# A nanobody against a MoaD/ThiS family protein

The nanobody covered a strand, a short loop and one face of a helix on its target, a MoaD/ThiS family protein from Eubacteriales. This surface was rich in glutamates, with a few hydrophobic side chains between them.

Target sequence: MIEVKFFGTARVKFQVRSIEVEASDVKELISVVAERFCIREKEVKQFLIYVNDVNIASLKMYKTKLNDGDKVMFLSPASGG

Starting nanobody: QVQLVESGGGLVQAGGSLRLSCAASGFTGERPEMRWYRQAPGKEREWVAAINYAGDEKYYADSVKGRFTISRDNAKNTVYLQMNSLKPEDTAVYYCNVYRLLSPITMRRYWGQGTQVTVSA

Numbering is sequential along each chain, with no antibody scheme applied. The nanobody's CDR3 loop ran along target residues I19 to S24 and reached the helix at E28, V32 and R36, while CDR1 met the helix at S31 and E35.

All structures and binding effects described here were computed, and only experiments could confirm them. A script chose the mutations, and each design was made from and compared with the parent, the best design up to that point.

## CDR3 between the loop and the helix

Y59K+Y99F made predicted binding much weaker. Binder Y59, in CDR2, had only grazed the target. Y99, in CDR3, had rested against target E22, E28 and V32, hydrogen-bonding to E28 and the E22 backbone. Phenylalanine keeps the ring but lacks the hydroxyl, a plausible cost, although the model could not place the nanobody reliably and Y59K may have contributed.

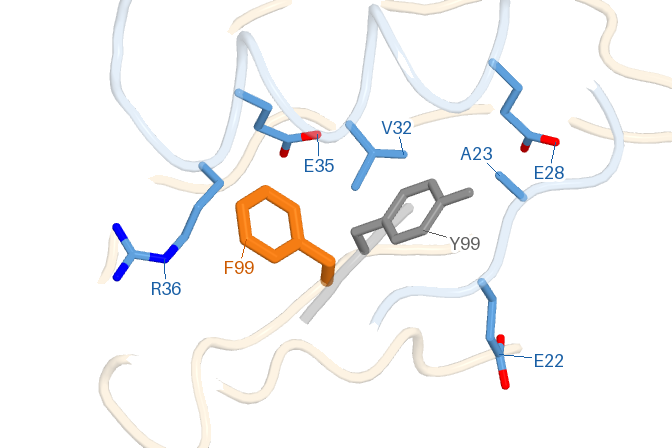
Y99F near target E22, E28 and V32, with the old side chain in gray, the new one in orange and target residues in blue. Only one of the repeated predictions is pictured each time, with dashes for its possible hydrogen bonds; the description keeps to bonds found in a majority of the models.

With Y99W+R108H, the nanobody was far less likely to bind, by the model. Binder R108 had merely brushed target E22, so the tryptophan was the more obvious suspect: its larger ring may not have fitted between target E22 and V32. No dependable complex emerged to check this.

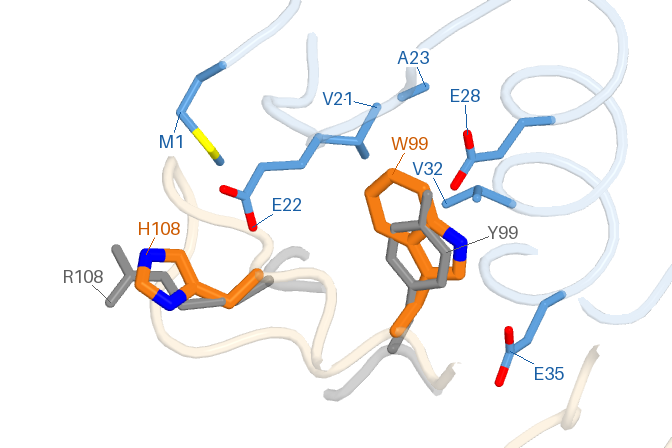
Y99W+R108H near target E22, E28 and V32.

N97W+Y99N+P104T also weakened predicted binding sharply. It removed the binder's ring at 99, added bulk at 97 beside target E28, and replaced the proline whose backbone had hydrogen-bonded to target R36. Any of these could explain why no convincing binding mode remained.

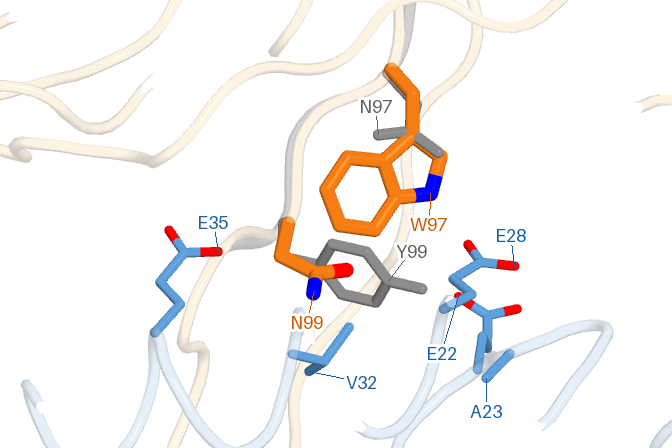
Y99N and N97W near target E22, E28 and V32.

## The helix face and its surroundings

R35E alone left the nanobody much less likely to bind, by the model. Binder R35, in CDR1, had formed a salt bridge with target E35 and hydrogen bonds to the side chain and backbone of S31. The new arrangement was uncertain, but a glutamate would lose these interactions and bring negative charge to an acidic helix. As a single mutation, this was direct evidence that the position mattered.

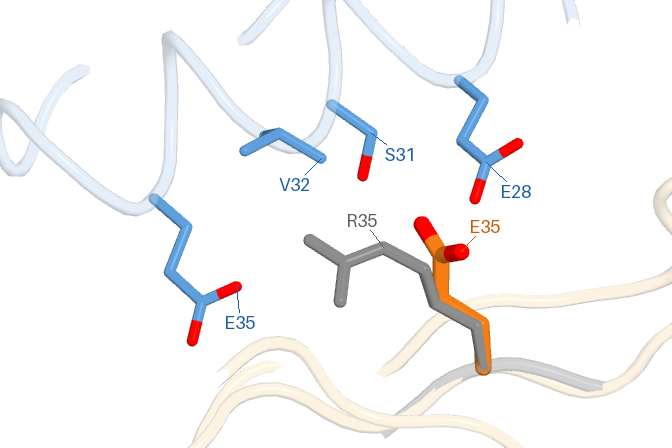
R35E near target S31 and E35.

Predicted binding fell steeply with R35G+Y99G+L101S, and the nanobody had no well-defined position. The glycines removed side chains that had gripped target S31, E35, E28 and V32, probably the main loss. Binder L101 had made only slight contact with target R36.

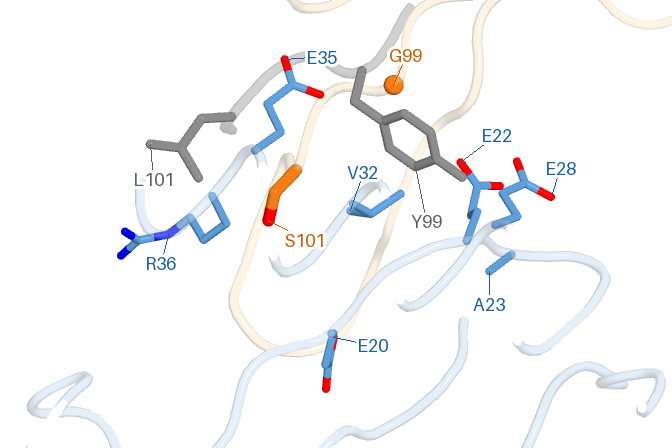
Y99G and L101S near target E28, V32 and R36.

E57G+L101I+I105V gave much weaker predicted binding. Glycine in CDR2 removed the salt bridge from binder E57 to target R40. The CDR3 mutations were conservative, though valine shortened the side chain that had lain against target I19. With no trustworthy complex, their effects could not be separated.

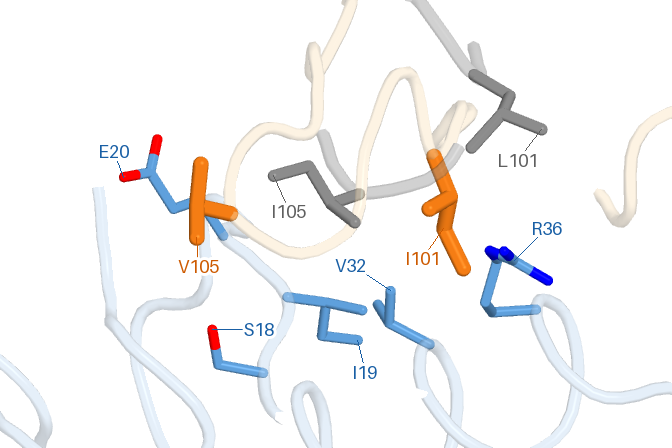
I105V and L101I near target I19, E20 and R36.

## CDR3 along the strand and loop

By the model, Y99R+R109W was far less likely to bind. Binder R109 had lain against target E22, hydrogen-bonded to S24 and formed a salt bridge with E28, with a backbone hydrogen bond to E22 as well. Tryptophan cannot form that salt bridge, and an arginine at 99 apparently did not compensate, since the nanobody found no clear placement.

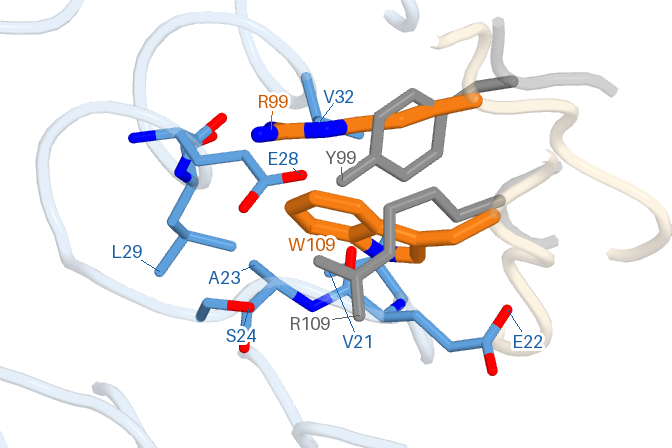
Y99R+R109W near target E22, S24 and E28.

I105T strengthened predicted binding, and this design became the parent. Like isoleucine, the binder's threonine sat against target I19 and kept the backbone-to-backbone hydrogen bond with E20. The unchanged contacts did not explain the gain. Threonine keeps the branched shape that favors an extended backbone, and its hydroxyl may have suited a partly exposed site.

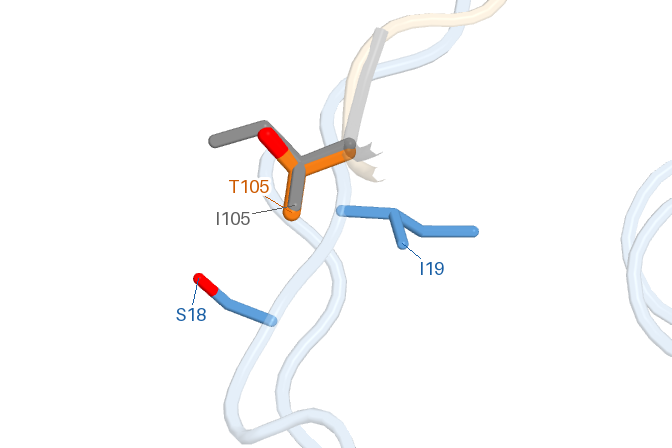
I105T near target S18 and I19.

R108M+R109E was predicted to bind much more weakly. It removed neighboring positive charges from the binder and put a glutamate where R109 had paired with target E28. Repulsion from target E28 and E22 is a reasonable inference, though the model offered no reliable structure.

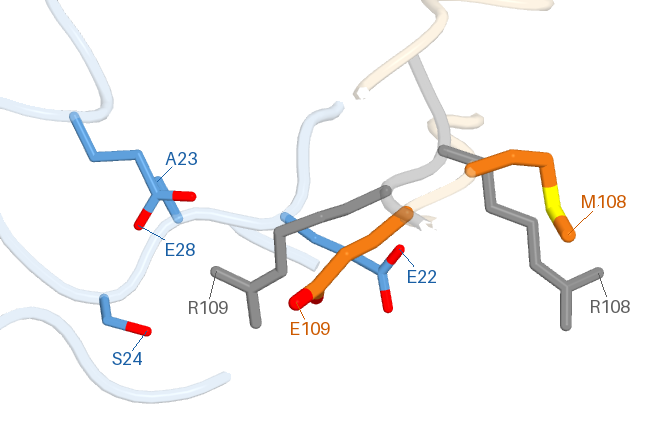
R108M+R109E near target E22, S24 and E28.

## CDR1 and CDR3 around the target's glutamates

E33K+T106I made the nanobody more likely to bind, by the model, and both mutations were carried forward. Binder E33 had held its negative charge close to target E35. Lysine kept the packing and backbone hydrogen bond there and removed the repulsion, without forming a salt bridge. Binder position 106 only skimmed target M1 and E20, before and after. Charge relief was the likelier explanation, but neither mutation was tested alone.

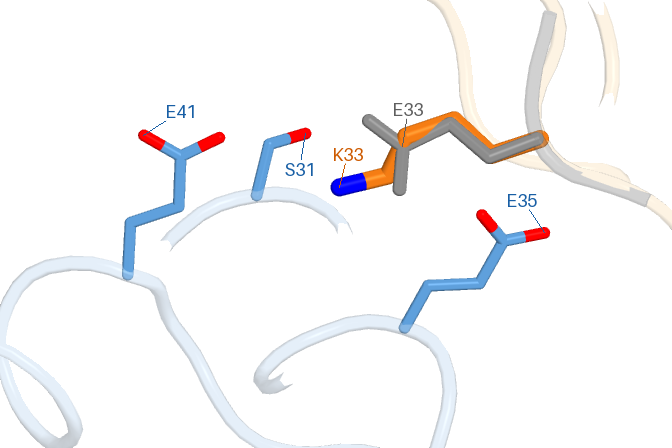
E33K near target S31, E35 and E41.

Y99R+R108F+R109K brought a large drop in predicted binding and no credible complex. Lysine preserved the charge at binder 109, but it is shorter than arginine and may have struggled to reach both target S24 and E28. The loss of the ring at 99 and the charge at 108 could also have been responsible.

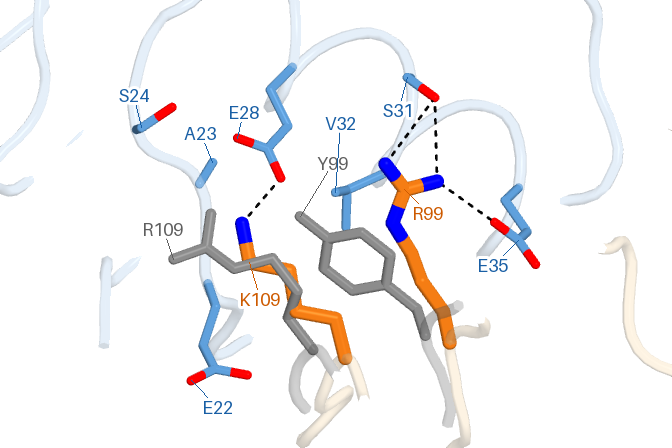
Y99R and R109K near target E22, S24 and E28.

For Y99M+P104R, predicted binding was again much weaker. Methionine at binder 99 could cover target V32 but would be a poor hydrogen-bond partner for E28. Arginine at 104 removed proline's rigidity and brought positive charge near target R36. Both explanations remained conjecture, as the docking was unresolved.

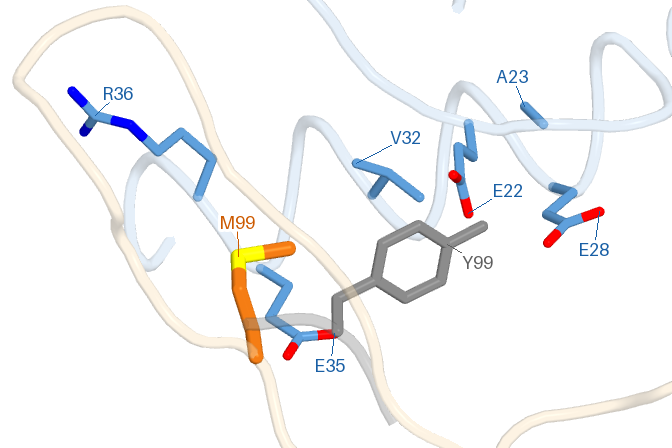
Y99M near target E22, E28 and V32.

K33P+R35D+Y99H was much less likely to bind, by the model, and had no settled position on the target. Aspartate at binder 35 repeated the charge reversal of R35E, and proline at 33 may have distorted the backbone that had hydrogen-bonded to target E35. Against that background, the result said little about histidine at 99.

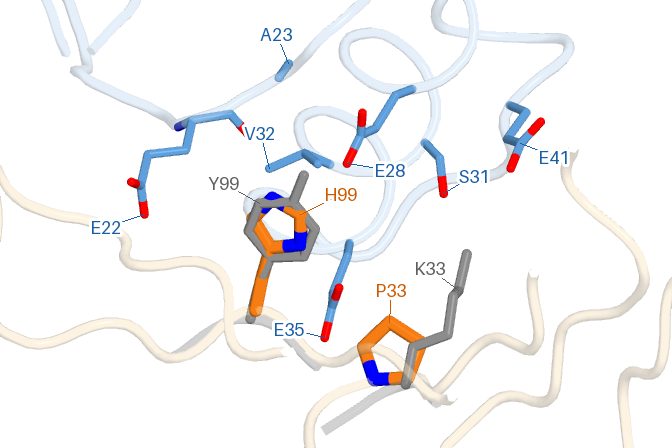
Y99H and K33P near target E28, V32 and E35.

P32F+Y59S+Y99H gave stronger predicted binding and became the parent. Binder H99 kept the hydrogen bond to target E28 and the packing on V32, while giving up tyrosine's contacts with E22. F32, like the proline before it, hardly touched target E35, and position 59 had no consistent contact before or after. The contacts did not reveal which mutation helped, but they showed that a smaller polar ring could serve at 99.

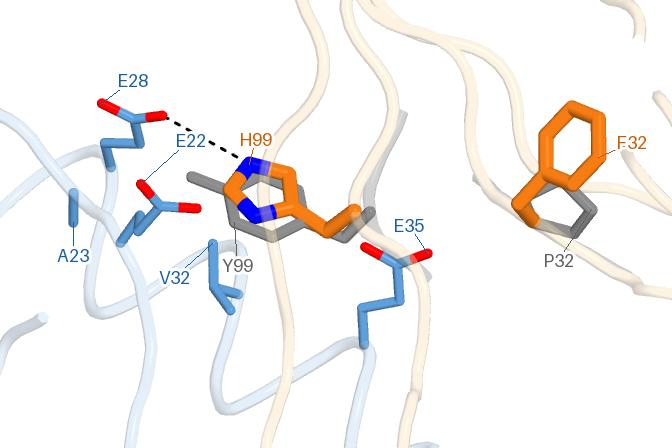
Y99H and P32F near target E28, V32 and E35.

## Side chains facing the helix and strand

R35Y+I106F weakened predicted binding greatly. Binder Y35 leaned on target S31 and hydrogen-bonded to E35, but arginine's salt bridge and its hydrogen bonds to S31 were gone. F106 gained packing against target M1 and E20, and H99 against E28. The added packing apparently could not replace the charged interaction, although F106 may have carried its own cost.

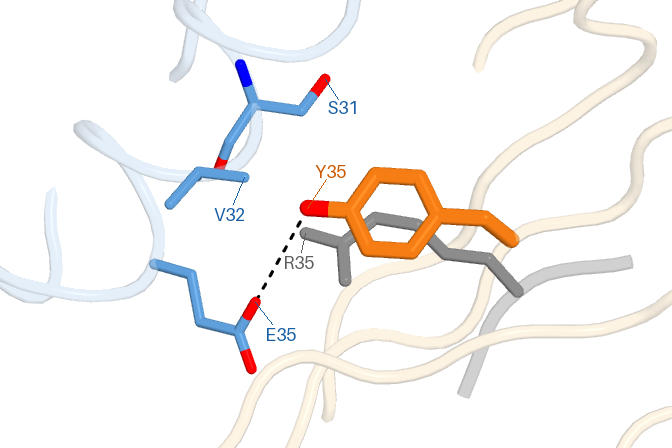
R35Y near target S31, V32 and E35.

By the model, R35Y+L101I+R108Y was also far less likely to bind, this time without a reliable complex. Besides losing R35, the binder lost a positive charge near target E22 and had a differently branched side chain at 101, where leucine had by then settled against target R36. The shared R35Y pointed again to the importance of the arginine.

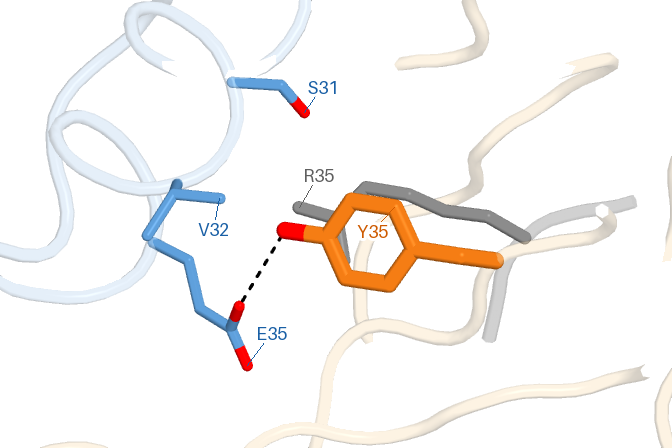
R35Y beside target S31, V32 and E35.

K33R weakened predicted binding. The binder's arginine kept the contacts with target E35 and added a salt bridge to E41. However, binder E57 now lay near the like-charged E41, and the hydrogen bond to target E28 passed from binder H99 to N97, leaving H99 to pack against it. These shifts may have outweighed the new salt bridge.

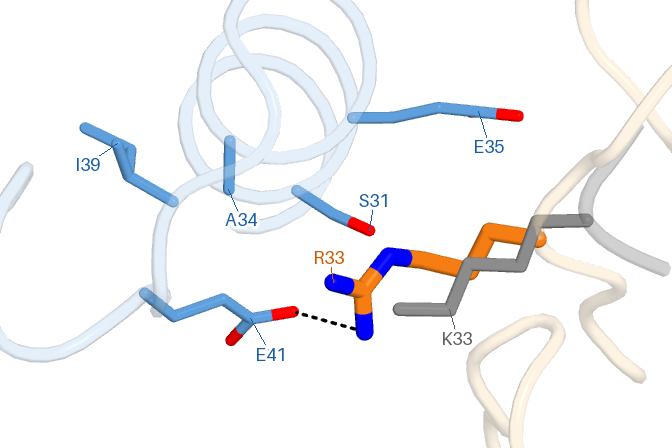
K33R near target E35 and E41.

Predicted binding was far weaker with F32K+N97H+M107W. Binder M107 had nestled among target V21, V32 and R36 while its backbone paired with E20. A rigid tryptophan may have been too large for a space that flexible methionine filled. The mutations at 32 and 97 altered marginal contacts, but with no clear binding mode they could not be excluded.

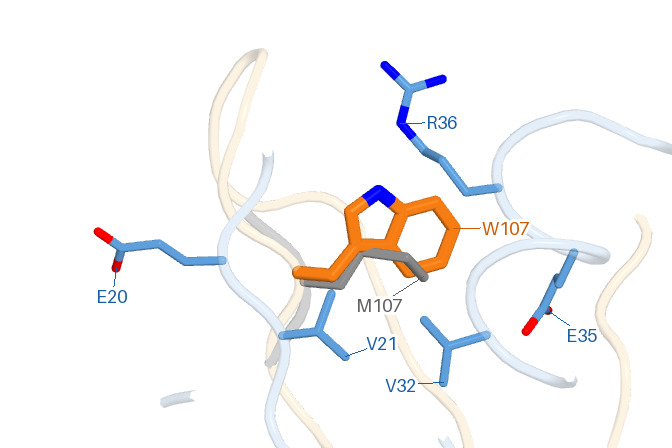
M107W near target V21, V32 and R36.

H99Y+T105I, which restored the starting residues at both positions, made binding less likely by the model. Binder Y99 regained its contacts with target E22, and I105 made the same contacts as threonine, so the contacts did not explain the decline. It agreed with the earlier benefit of I105T and did not establish that histidine was better than tyrosine.

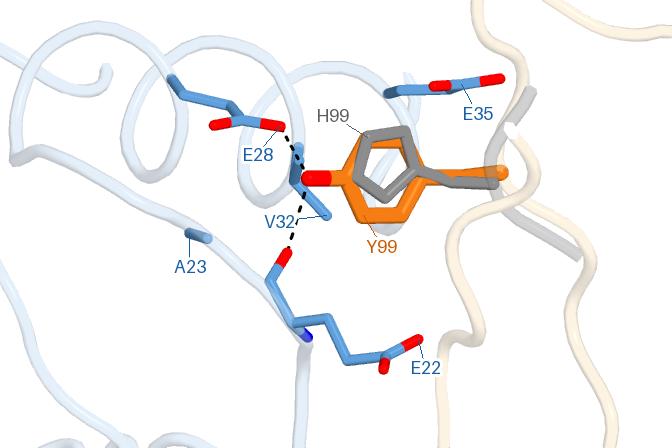
H99Y near target E22, E28 and V32.

## The whole interface

The best design carried P32F+E33K+Y59S+Y99H+I105T+T106I. Its predicted binding was much stronger than that of the starting nanobody, and the model was moderately confident of the interface.

Final nanobody: QVQLVESGGGLVQAGGSLRLSCAASGFTGERFKMRWYRQAPGKEREWVAAINYAGDEKSYADSVKGRFTISRDNAKNTVYLQMNSLKPEDTAVYYCNVHRLLSPTIMRRYWGQGTQVTVSA

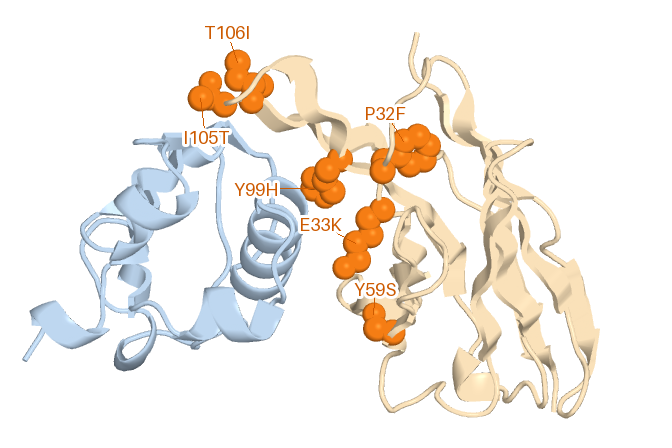
The final complex, with the target in pale blue, the binder in pale orange and side chains that differ from the start as orange spheres.

The predictions favored a binder that met the target's glutamates with well-placed positive charges and hydrogen-bond donors. Binder R35 held target S31 and E35, and R109 held S24 and E28. Every design that replaced either had much weaker predicted binding, though only R35 was mutated alone. At binder 33, lysine was preferred to arginine and, with T106I alongside, to glutamate.

At binder 99, the favored designs had histidine or tyrosine, rings able both to cover target V32 and to hydrogen-bond to E28. Along the strand, they kept the backbones of binder 105 and 107 paired with target E20, with threonine preferred to isoleucine beside I19 and methionine filling the space by V21, V32 and R36. Binder L101 and P104 also met target R36, while framework residues E44 and W47 met K65 and K27, the latter contacts untested by mutation.

The predictions argued most clearly against an acidic residue at binder 35. Designs with acid at 109 or tryptophan at 97, 99, 107 or 109 also fared poorly, though always with other mutations present. Extra packing or a new salt bridge was not enough to strengthen predicted binding when the existing polar contacts to the helix were disturbed.